Nanobody substitutions against a DsrE family protein from Hahella

This site on a DsrE family protein from Hahella posed a problem of mixed chemistry. Leucines and a valine lay among polar side chains and exposed strand backbone, so a binder had to cover hydrophobic surface without leaving polar groups short of hydrogen bonds. All structures and binding changes here were computed predictions, not measurements.

Target: MDTKEIWLIYHKASLNPNTPMNMDGSTYAVGIIAAPGKDLQDALVRFHELLKSNHMELLDLWKCIKHNANDYGLANEDPNEIERAIHKAQEHGKAFYACGLSSEVLAAQGIK

Starting nanobody: EVQLVESGGGLVQAGGSLRLSCVASGITISKDLMAWYRQPPGNERDWVATIFRRTTFYADSVKGRFTVSRDNAKNTLYLQMNSLEPEDTATYYCWDLDNKIWGQGTLVTVSS

The two are predicted to dock like this:
């Protein structure tokens, strides 16, 4: 029996007033999602579904990596957030956000 | 009357090149996720390449040999296929995820 692979997708996506996660008036967010897929294409389709259901559009995508036991996480992520998203993705068979920073938060931190 | 129509397939010698086109009519092609799949004779439809916004992704079997591109002004998706091998023999289909439509397919036959 195949265990579904989980893909971590690093991206920037637009936000609009209809975006459920847009609580601070931001125009975009950068983030990481966990998506199940038997291959990268399968995971990308599920990622697209997540974006559409949240009224978001992809602006940039720069990294897709397959989850494996030897990855120690990313320096700028909370390991518990990524681990929780991976577990939800495995359990429910769909994509979940691990973490994200809105454009307003990035601006307050001096990041453009 | 909404459709995607592939063209550019045919018979080619191993090591040769072909350029496939997928022209949409009745719809505007997606700016988001579009893909090429192929179905070898007697087999399942396999993923080949994806373009998602400006980022491209490829199945391992075609990396370095195939290039997907999109021209939204011409309402067309392309697949440039180089260094073709007999294992590339298949019917090639384009797919537009947002519009939920497949093309009719174009046959590529690669001879030894």
């Amino acid at each position: 029996m195949d265990t579904k692979e989980i893909w971590l997708i690093y991206h920037k996506a637009s936000l609009n007033p209809n975006t459920p996660m847009n609580m601070d008036g931001s125009t975009y967010a950068v983030g990481i999602i966990a998506a199940p897929g038997k291959d990268l294409q399968d995971a990308l389709v599920r990622f697209h579904e997540l974006l559409k259901s949240n009224h978001m559009e992809l602006l940039d995508l720069w990294k897709c990596i397959k989850h494996n036991a030897n990855d120690y996480g990313l320096a700028n992520e909370d390991p518990n957030e990524i681990e929780r998203a991976i577990h939800k993705a495995q359990e429910h068979g769909k994509a979940f956000y691990a973490c994200g920073l809105s454009s307003e938060v990035l601006a307050a931190q001096g990041i453009k | 009357e909404v459709q995607l129509v592939e063209s550019g397939g045919g018979l080619v010698q191993a090591g040769g090149s072909l350029r496939l086109s997928c022209v949409a009519s009745g719809i505007t092609i997606s700016k988001d996720l579009m893909a090429w799949y192929r179905q070898p004779p007697g087999n399942e439809r396999d993923w080949v390449a994806t373009i998602f916004r400006r980022t491209t992704f490829y199945a391992d079997s075609v990396k370095g040999r195939f290039t997907v591109s999109r021209d939204n002004a011409k309402n067309t998706l392309y697949l440039q296929m180089n260094s073709l091998e007999p294992e590339d023999t298949a019917t090639y289909y384009c797919w537009d995820l947002d519009n939920k439509i497949w093309g009719q397919g174009t046959l590529v036959t690669v001879s030894s």

Numbering runs sequentially along each chain, not by an antibody scheme. Residues are the nanobody's unless marked as the target's. Each variant was compared with the baseline, the best design up to that point.

1. The first variant put tyrosine in place of Thr50, a CDR2 residue that lay against target Gln41 and hydrogen-bonded to it. The prediction was greatly reduced binding. No reliable bound arrangement emerged; the ring was probably too large for threonine's space.

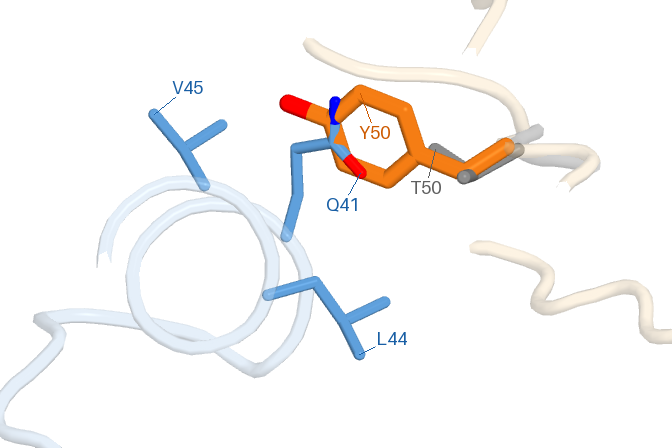
Tyrosine (orange) in place of Thr50 (gray), overlaid on the baseline's pose, with target Gln41, Leu44 and Val45 (blue). Each close-up shows one of several predicted models, with close polar atoms joined by dashes; the description keeps to bonds found in a majority of the models.

2. In CDR3, Leu97 rested against target Val45 and His48. When isoleucine was introduced in its place, predicted binding improved, and this became the baseline. The partners were unchanged, so branching nearer the backbone may simply have fitted the helix better.

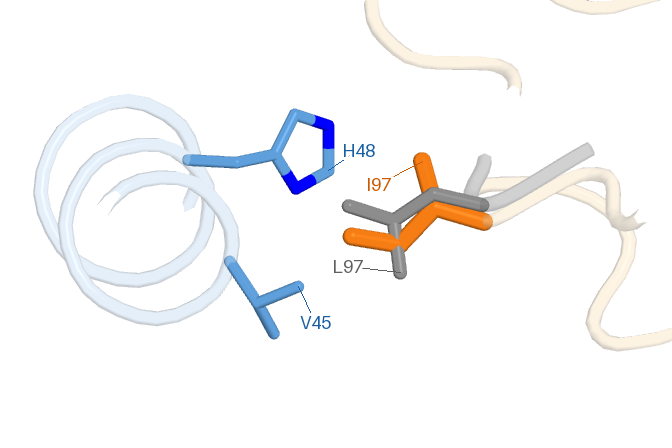
Isoleucine in place of Leu97, with target Val45 and His48.

3. Lysine went in place of Arg53, tyrosine in place of Phe57 and threonine in place of Asp98. In CDR2, Arg53 had bonded to the backbone of target Leu58, and Phe57 had covered target Leu40, Leu44, Leu61 and Cys64. Asp98 had hydrogen-bonded to target His48 and formed a salt bridge with target Lys52. Predicted binding was judged far worse. The complex could not be modelled with confidence, and no single substitution could be blamed.

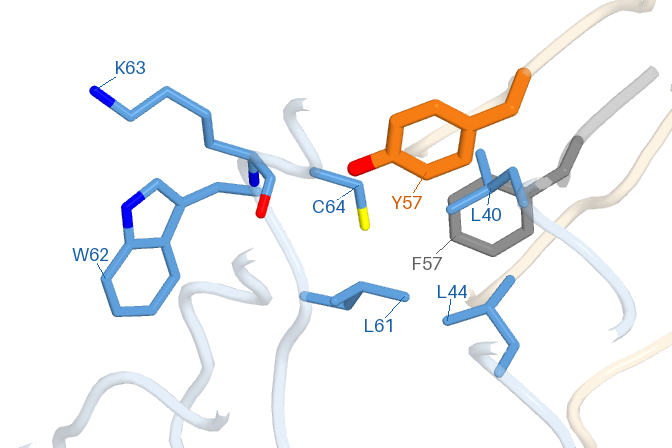
Tyrosine in place of Phe57, with target Leu40, Leu44, Leu61 and Cys64.

4. Next came phenylalanine in place of Leu33 and glycine in place of Ala35, both in CDR1, with leucine in place of Ile97. Leu33 had touched target Leu44, Ala35 had grazed target Gln41, and Ile97 had met target Val45 and His48. The prediction was much weaker binding. Phe33 added target Leu58 and Leu61, but Gly35 made no lasting contact, Leu97 missed target Val45, and Asp98 lost its hydrogen bond. Losses along the helix may have outweighed the gains.

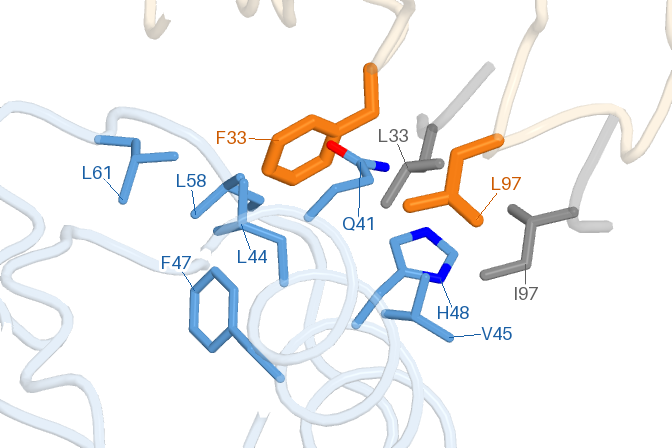
Phenylalanine in place of Leu33 and leucine in place of Ile97, with target Leu44, Val45, His48, Leu58 and Leu61.

5. Phe57 covered the hydrophobic patch between the target's helix and strand. When leucine alone was introduced in its place, predicted binding fell sharply. Leu57 kept target Leu40 and Cys64 but lost target Leu44 and Leu61, suggesting that it could not span the patch as the broad ring had.

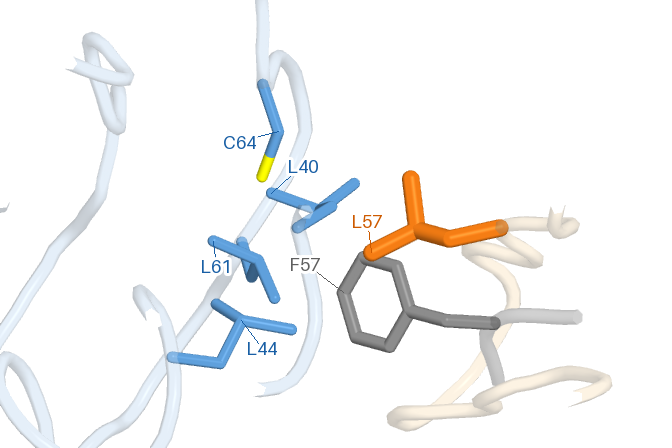
Leucine in place of Phe57, with target Leu40, Leu44, Leu61 and Cys64.

6. Valine in place of Ile97 shortened the side chain that met target Val45 and His48. Modelled binding was judged worse. Val97 no longer reached target His48, and Trp95 lost target Val45. New contacts from Leu33 and Arg53 apparently did not compensate.

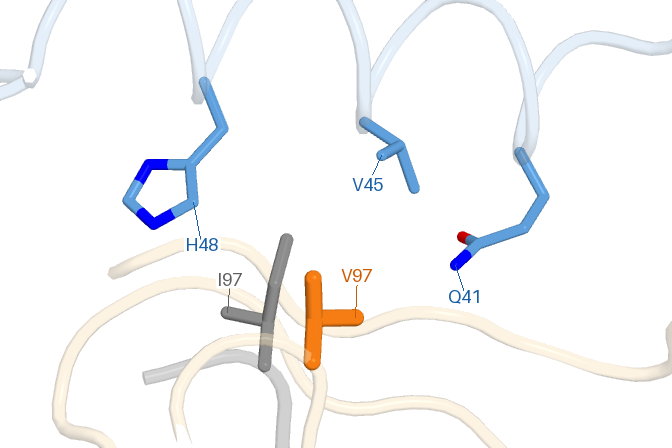
Valine in place of Ile97, with target Gln41, Val45 and His48.

7. This CDR3 variant had methionine in place of Ile97, tyrosine in place of Asp98 and glycine in place of Lys100. Ile97 had touched target Val45 and His48, Asp98 had paired with target His48 and Lys52, and Lys100 had no consistent partner. The prediction was enhanced binding, and all three entered the baseline. Met97 kept isoleucine's partners, Tyr98 lay against target His48, and Ala35 settled onto target Gln41. Aromatic packing may have repaid the lost salt bridge and hydrogen bond, although no substitution was tested alone.

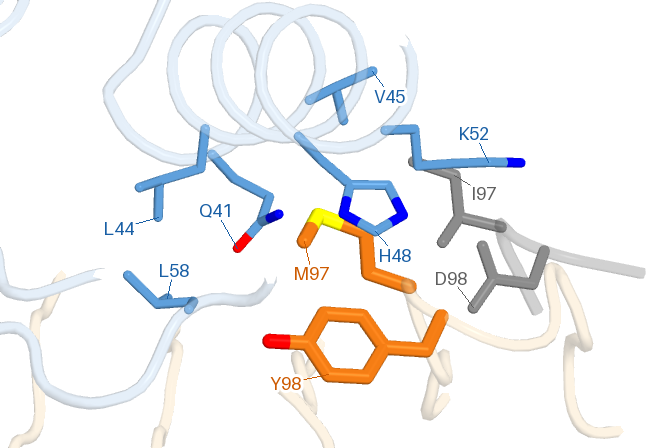
Methionine in place of Ile97 and tyrosine in place of Asp98, with target Val45, His48 and Lys52.

8. In CDR2, Thr55 leaned on target Leu61 and hydrogen-bonded to its backbone. When lysine was introduced in its place, predicted binding declined. Lys55 kept the bond and gained a salt bridge to target Asp60, but lost the packing. Ion pairs compete with water, so this was plausibly a poor exchange.

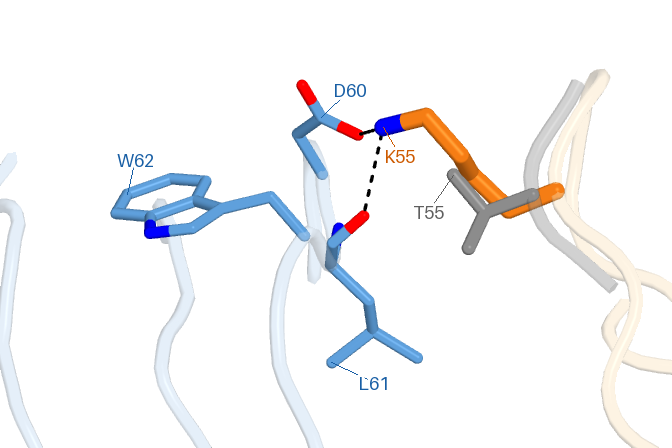
Lysine in place of Thr55, with target Asp60, Leu61 and Trp62.

9. Leucine in place of Phe57 was tried on the newer baseline, where the ring touched target Leu40, Leu61 and Cys64. Predicted binding was judged worse. Leu57 held only target Leu40, while Ala35 and Thr55 lost packing contacts, again suggesting an underfilled patch.

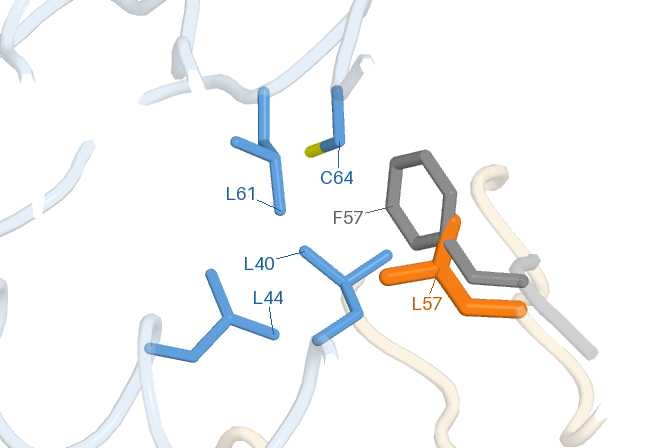
Leucine in place of Phe57, with target Leu40, Leu44, Leu61 and Cys64.

10. Asparagine went in place of Ala35, whose methyl group sat against target Gln41. The prediction was a large loss of binding. The nanobody found no dependable placement, perhaps because a larger, polar side chain did not fit there.

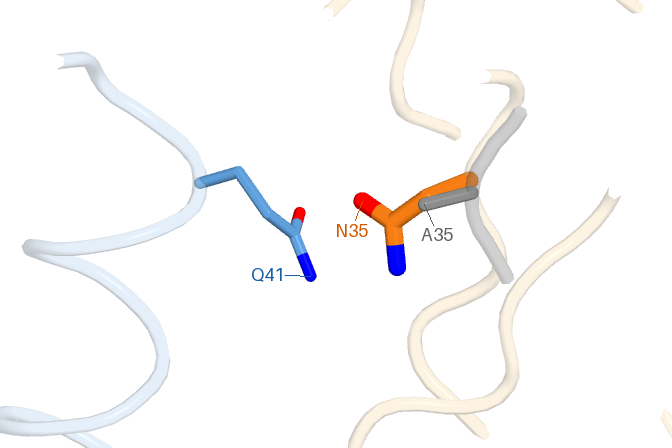
Asparagine in place of Ala35, with target Gln41.

11. Tyrosine went in place of Phe52, leucine in place of Phe57 and aspartate in place of Tyr98. Phe52, in CDR2, had lain along target Leu58 through Leu61, Phe57 on its hydrophobic patch, and Tyr98 against target His48. When these were introduced, predicted binding dropped steeply, leaving no trustworthy structure. Leu57 had been unfavorable alone and probably contributed.

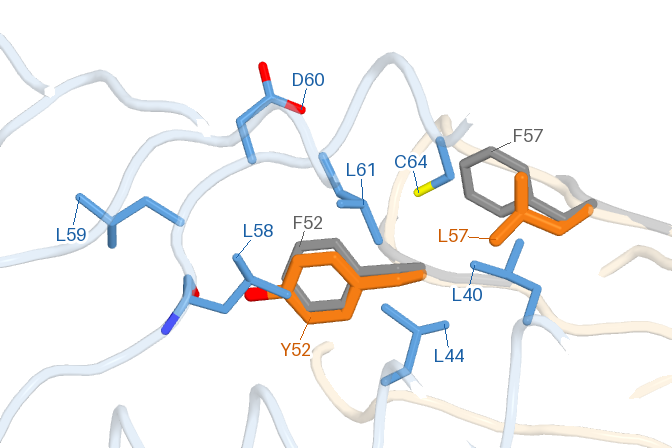
Tyrosine in place of Phe52 and leucine in place of Phe57, overlaid on the baseline's pose, with target Leu40, Leu58, Leu61 and Cys64.

12. The same positions, with the same original contacts, received tyrosine in place of Phe52, isoleucine in place of Phe57 and asparagine in place of Tyr98. Computed binding was judged far worse. The complex was too uncertain to interpret, though removing the rings at 57 and 98 could have cost packing.

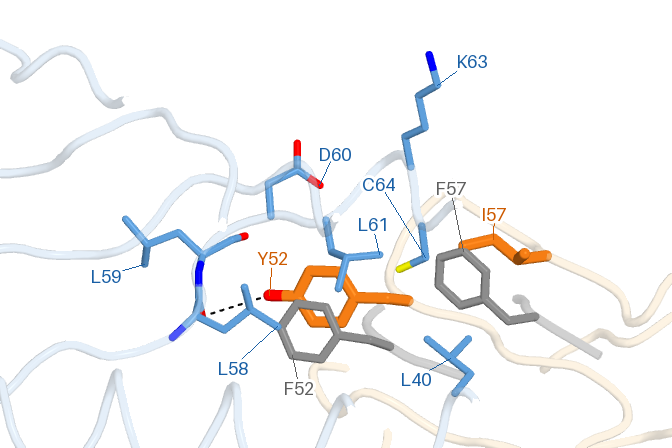
Tyrosine in place of Phe52 and isoleucine in place of Phe57, with target Leu40, Leu58, Leu61 and Cys64.

13. Methionine went in place of both Phe52 and Phe57, which flanked target Leu61, and glutamine in place of Met97, which touched target Val45 and His48. The prediction was greatly weakened binding, with no well-defined complex. Flexible chains may have replaced flat rings poorly, or an amide may have been ill suited to target Val45.

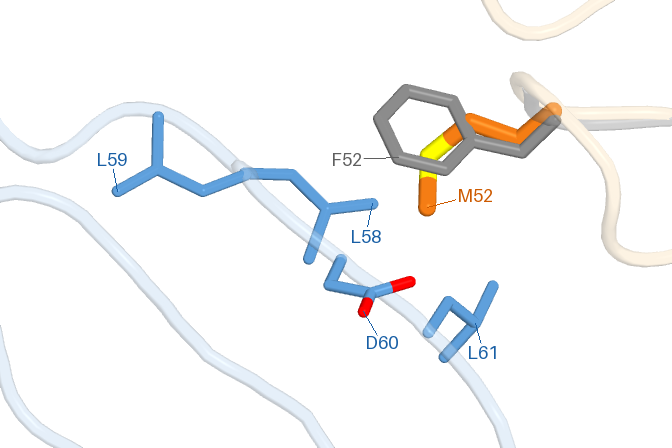
Methionine in place of Phe52, overlaid on the baseline's pose, with target Leu58 through Leu61.

14. Valine went in place of Leu33, isoleucine in place of Thr50 and methionine in place of Phe57. Leu33 had only brushed the target, Thr50 had hydrogen-bonded to target Gln41, and Phe57 had covered target Leu40, Leu61 and Cys64. When these were introduced, predicted binding declined sharply. Val33 still made only light contact, and Ile50, unable to keep the hydrogen bond, touched target Leu40, which Met57 missed. Among other shifts, Trp95 and Met97 gained target Leu44, while Ala35 lost target Gln41 and Met97 lost target Val45. Disturbing the glutamine's surroundings was one plausible cost.

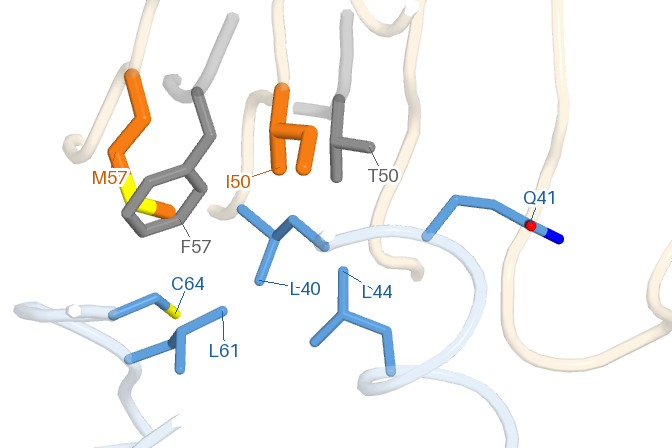
Methionine in place of Phe57 and isoleucine in place of Thr50, with target Leu40, Gln41, Leu61 and Cys64.

15. Tryptophan went in place of Phe52, histidine in place of Trp95 and isoleucine in place of Met97. Phe52 had lined the target's strand, Trp95 in CDR3 had touched target Gln41 and Val45, and Met97 had met target Val45 and His48. Predicted binding was judged far worse. Without a credible complex, crowding at 52 and lost packing at 95 remained conjectures.

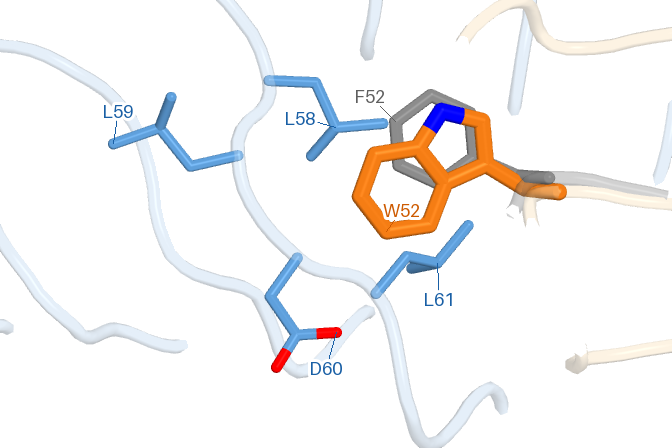
Tryptophan in place of Phe52, with target Leu58 through Leu61.

16. Tyrosine went in place of Phe52, isoleucine in place of Arg53 and lysine in place of Tyr98. The originals had respectively lined the target's strand, bonded to the backbone of target Leu59 and covered target His48. The prediction was much poorer binding, with no settled arrangement. Every variant containing Tyr52 had fared similarly, hinting at an unwelcome hydroxyl, but each had carried other substitutions.

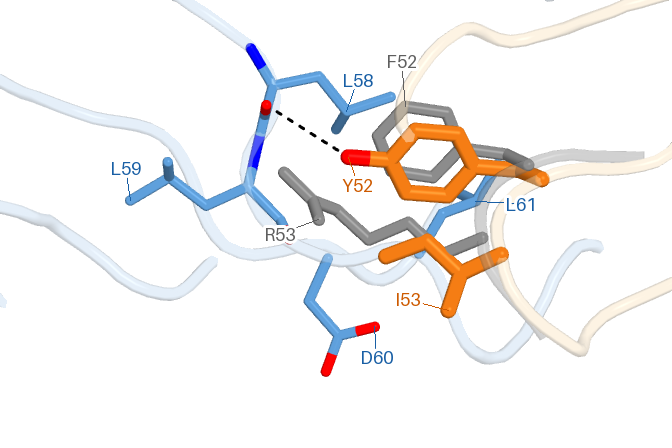
Tyrosine in place of Phe52 and isoleucine in place of Arg53, with target Leu58 through Leu61.

17. Tyrosine went in place of Leu33, asparagine in place of Arg53 and isoleucine in place of Phe57. Leu33 had skimmed target Gln41, Leu44 and Leu61, Arg53 had bonded to target Leu59, and Phe57 had filled its patch. When these were introduced, predicted binding fell greatly. No reliable contacts explained this, although loss of the ring at 57 was a likely contributor.

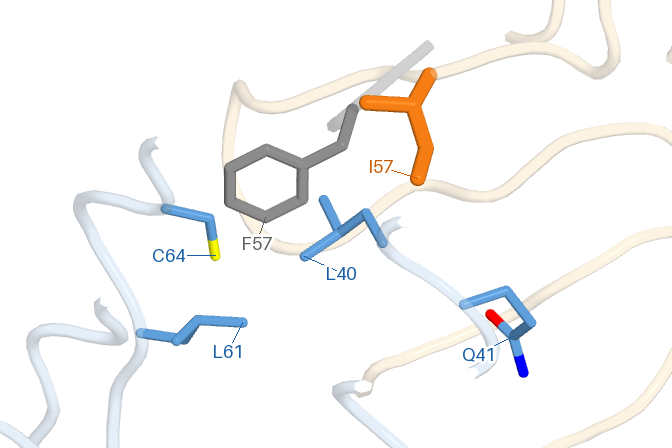
Isoleucine in place of Phe57, with target Leu40, Gln41, Leu61 and Cys64.

The best design was variant 7, which differed from the start by Met97, Tyr98 and Gly100. Its predicted binding was far better than the starting nanobody's, and its interface was modelled with moderate confidence.

Final nanobody: EVQLVESGGGLVQAGGSLRLSCVASGITISKDLMAWYRQPPGNERDWVATIFRRTTFYADSVKGRFTVSRDNAKNTLYLQMNSLEPEDTATYYCWDMYNGIWGQGTLVTVSS

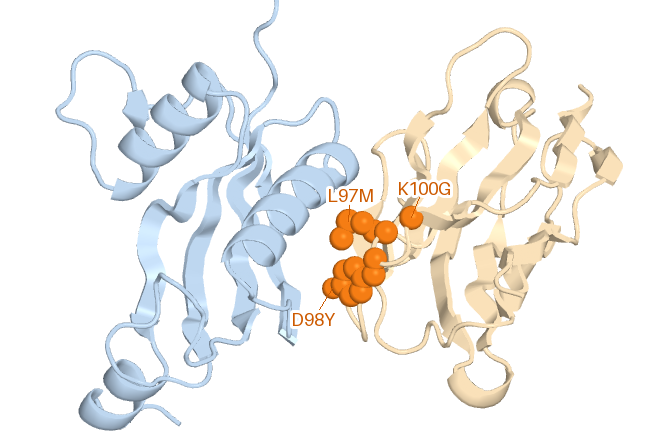
The final complex, with the target pale blue, the nanobody pale orange and side chains that differ from the start as orange spheres.

Along the target's strand, the predictions favored phenylalanine at nanobody positions 52 and 57, with Arg53 and Thr55 bonding to the target's backbone. The evidence was firmer for Phe57 and Thr55, which were each substituted alone. Around target Gln41, they favored a small Ala35 and a hydrogen-bonding Thr50, set among Trp95 and the framework residues Tyr37 and Trp47. Farther along the helix, they favored a hydrophobic residue at 97 that reached both target Val45 and His48, with methionine faring best in company with Tyr98 and Gly100. They argued against larger side chains at 35 or 50, losing the ring at 57, shortening 97 to valine, and trading the packing at 55 for a salt bridge.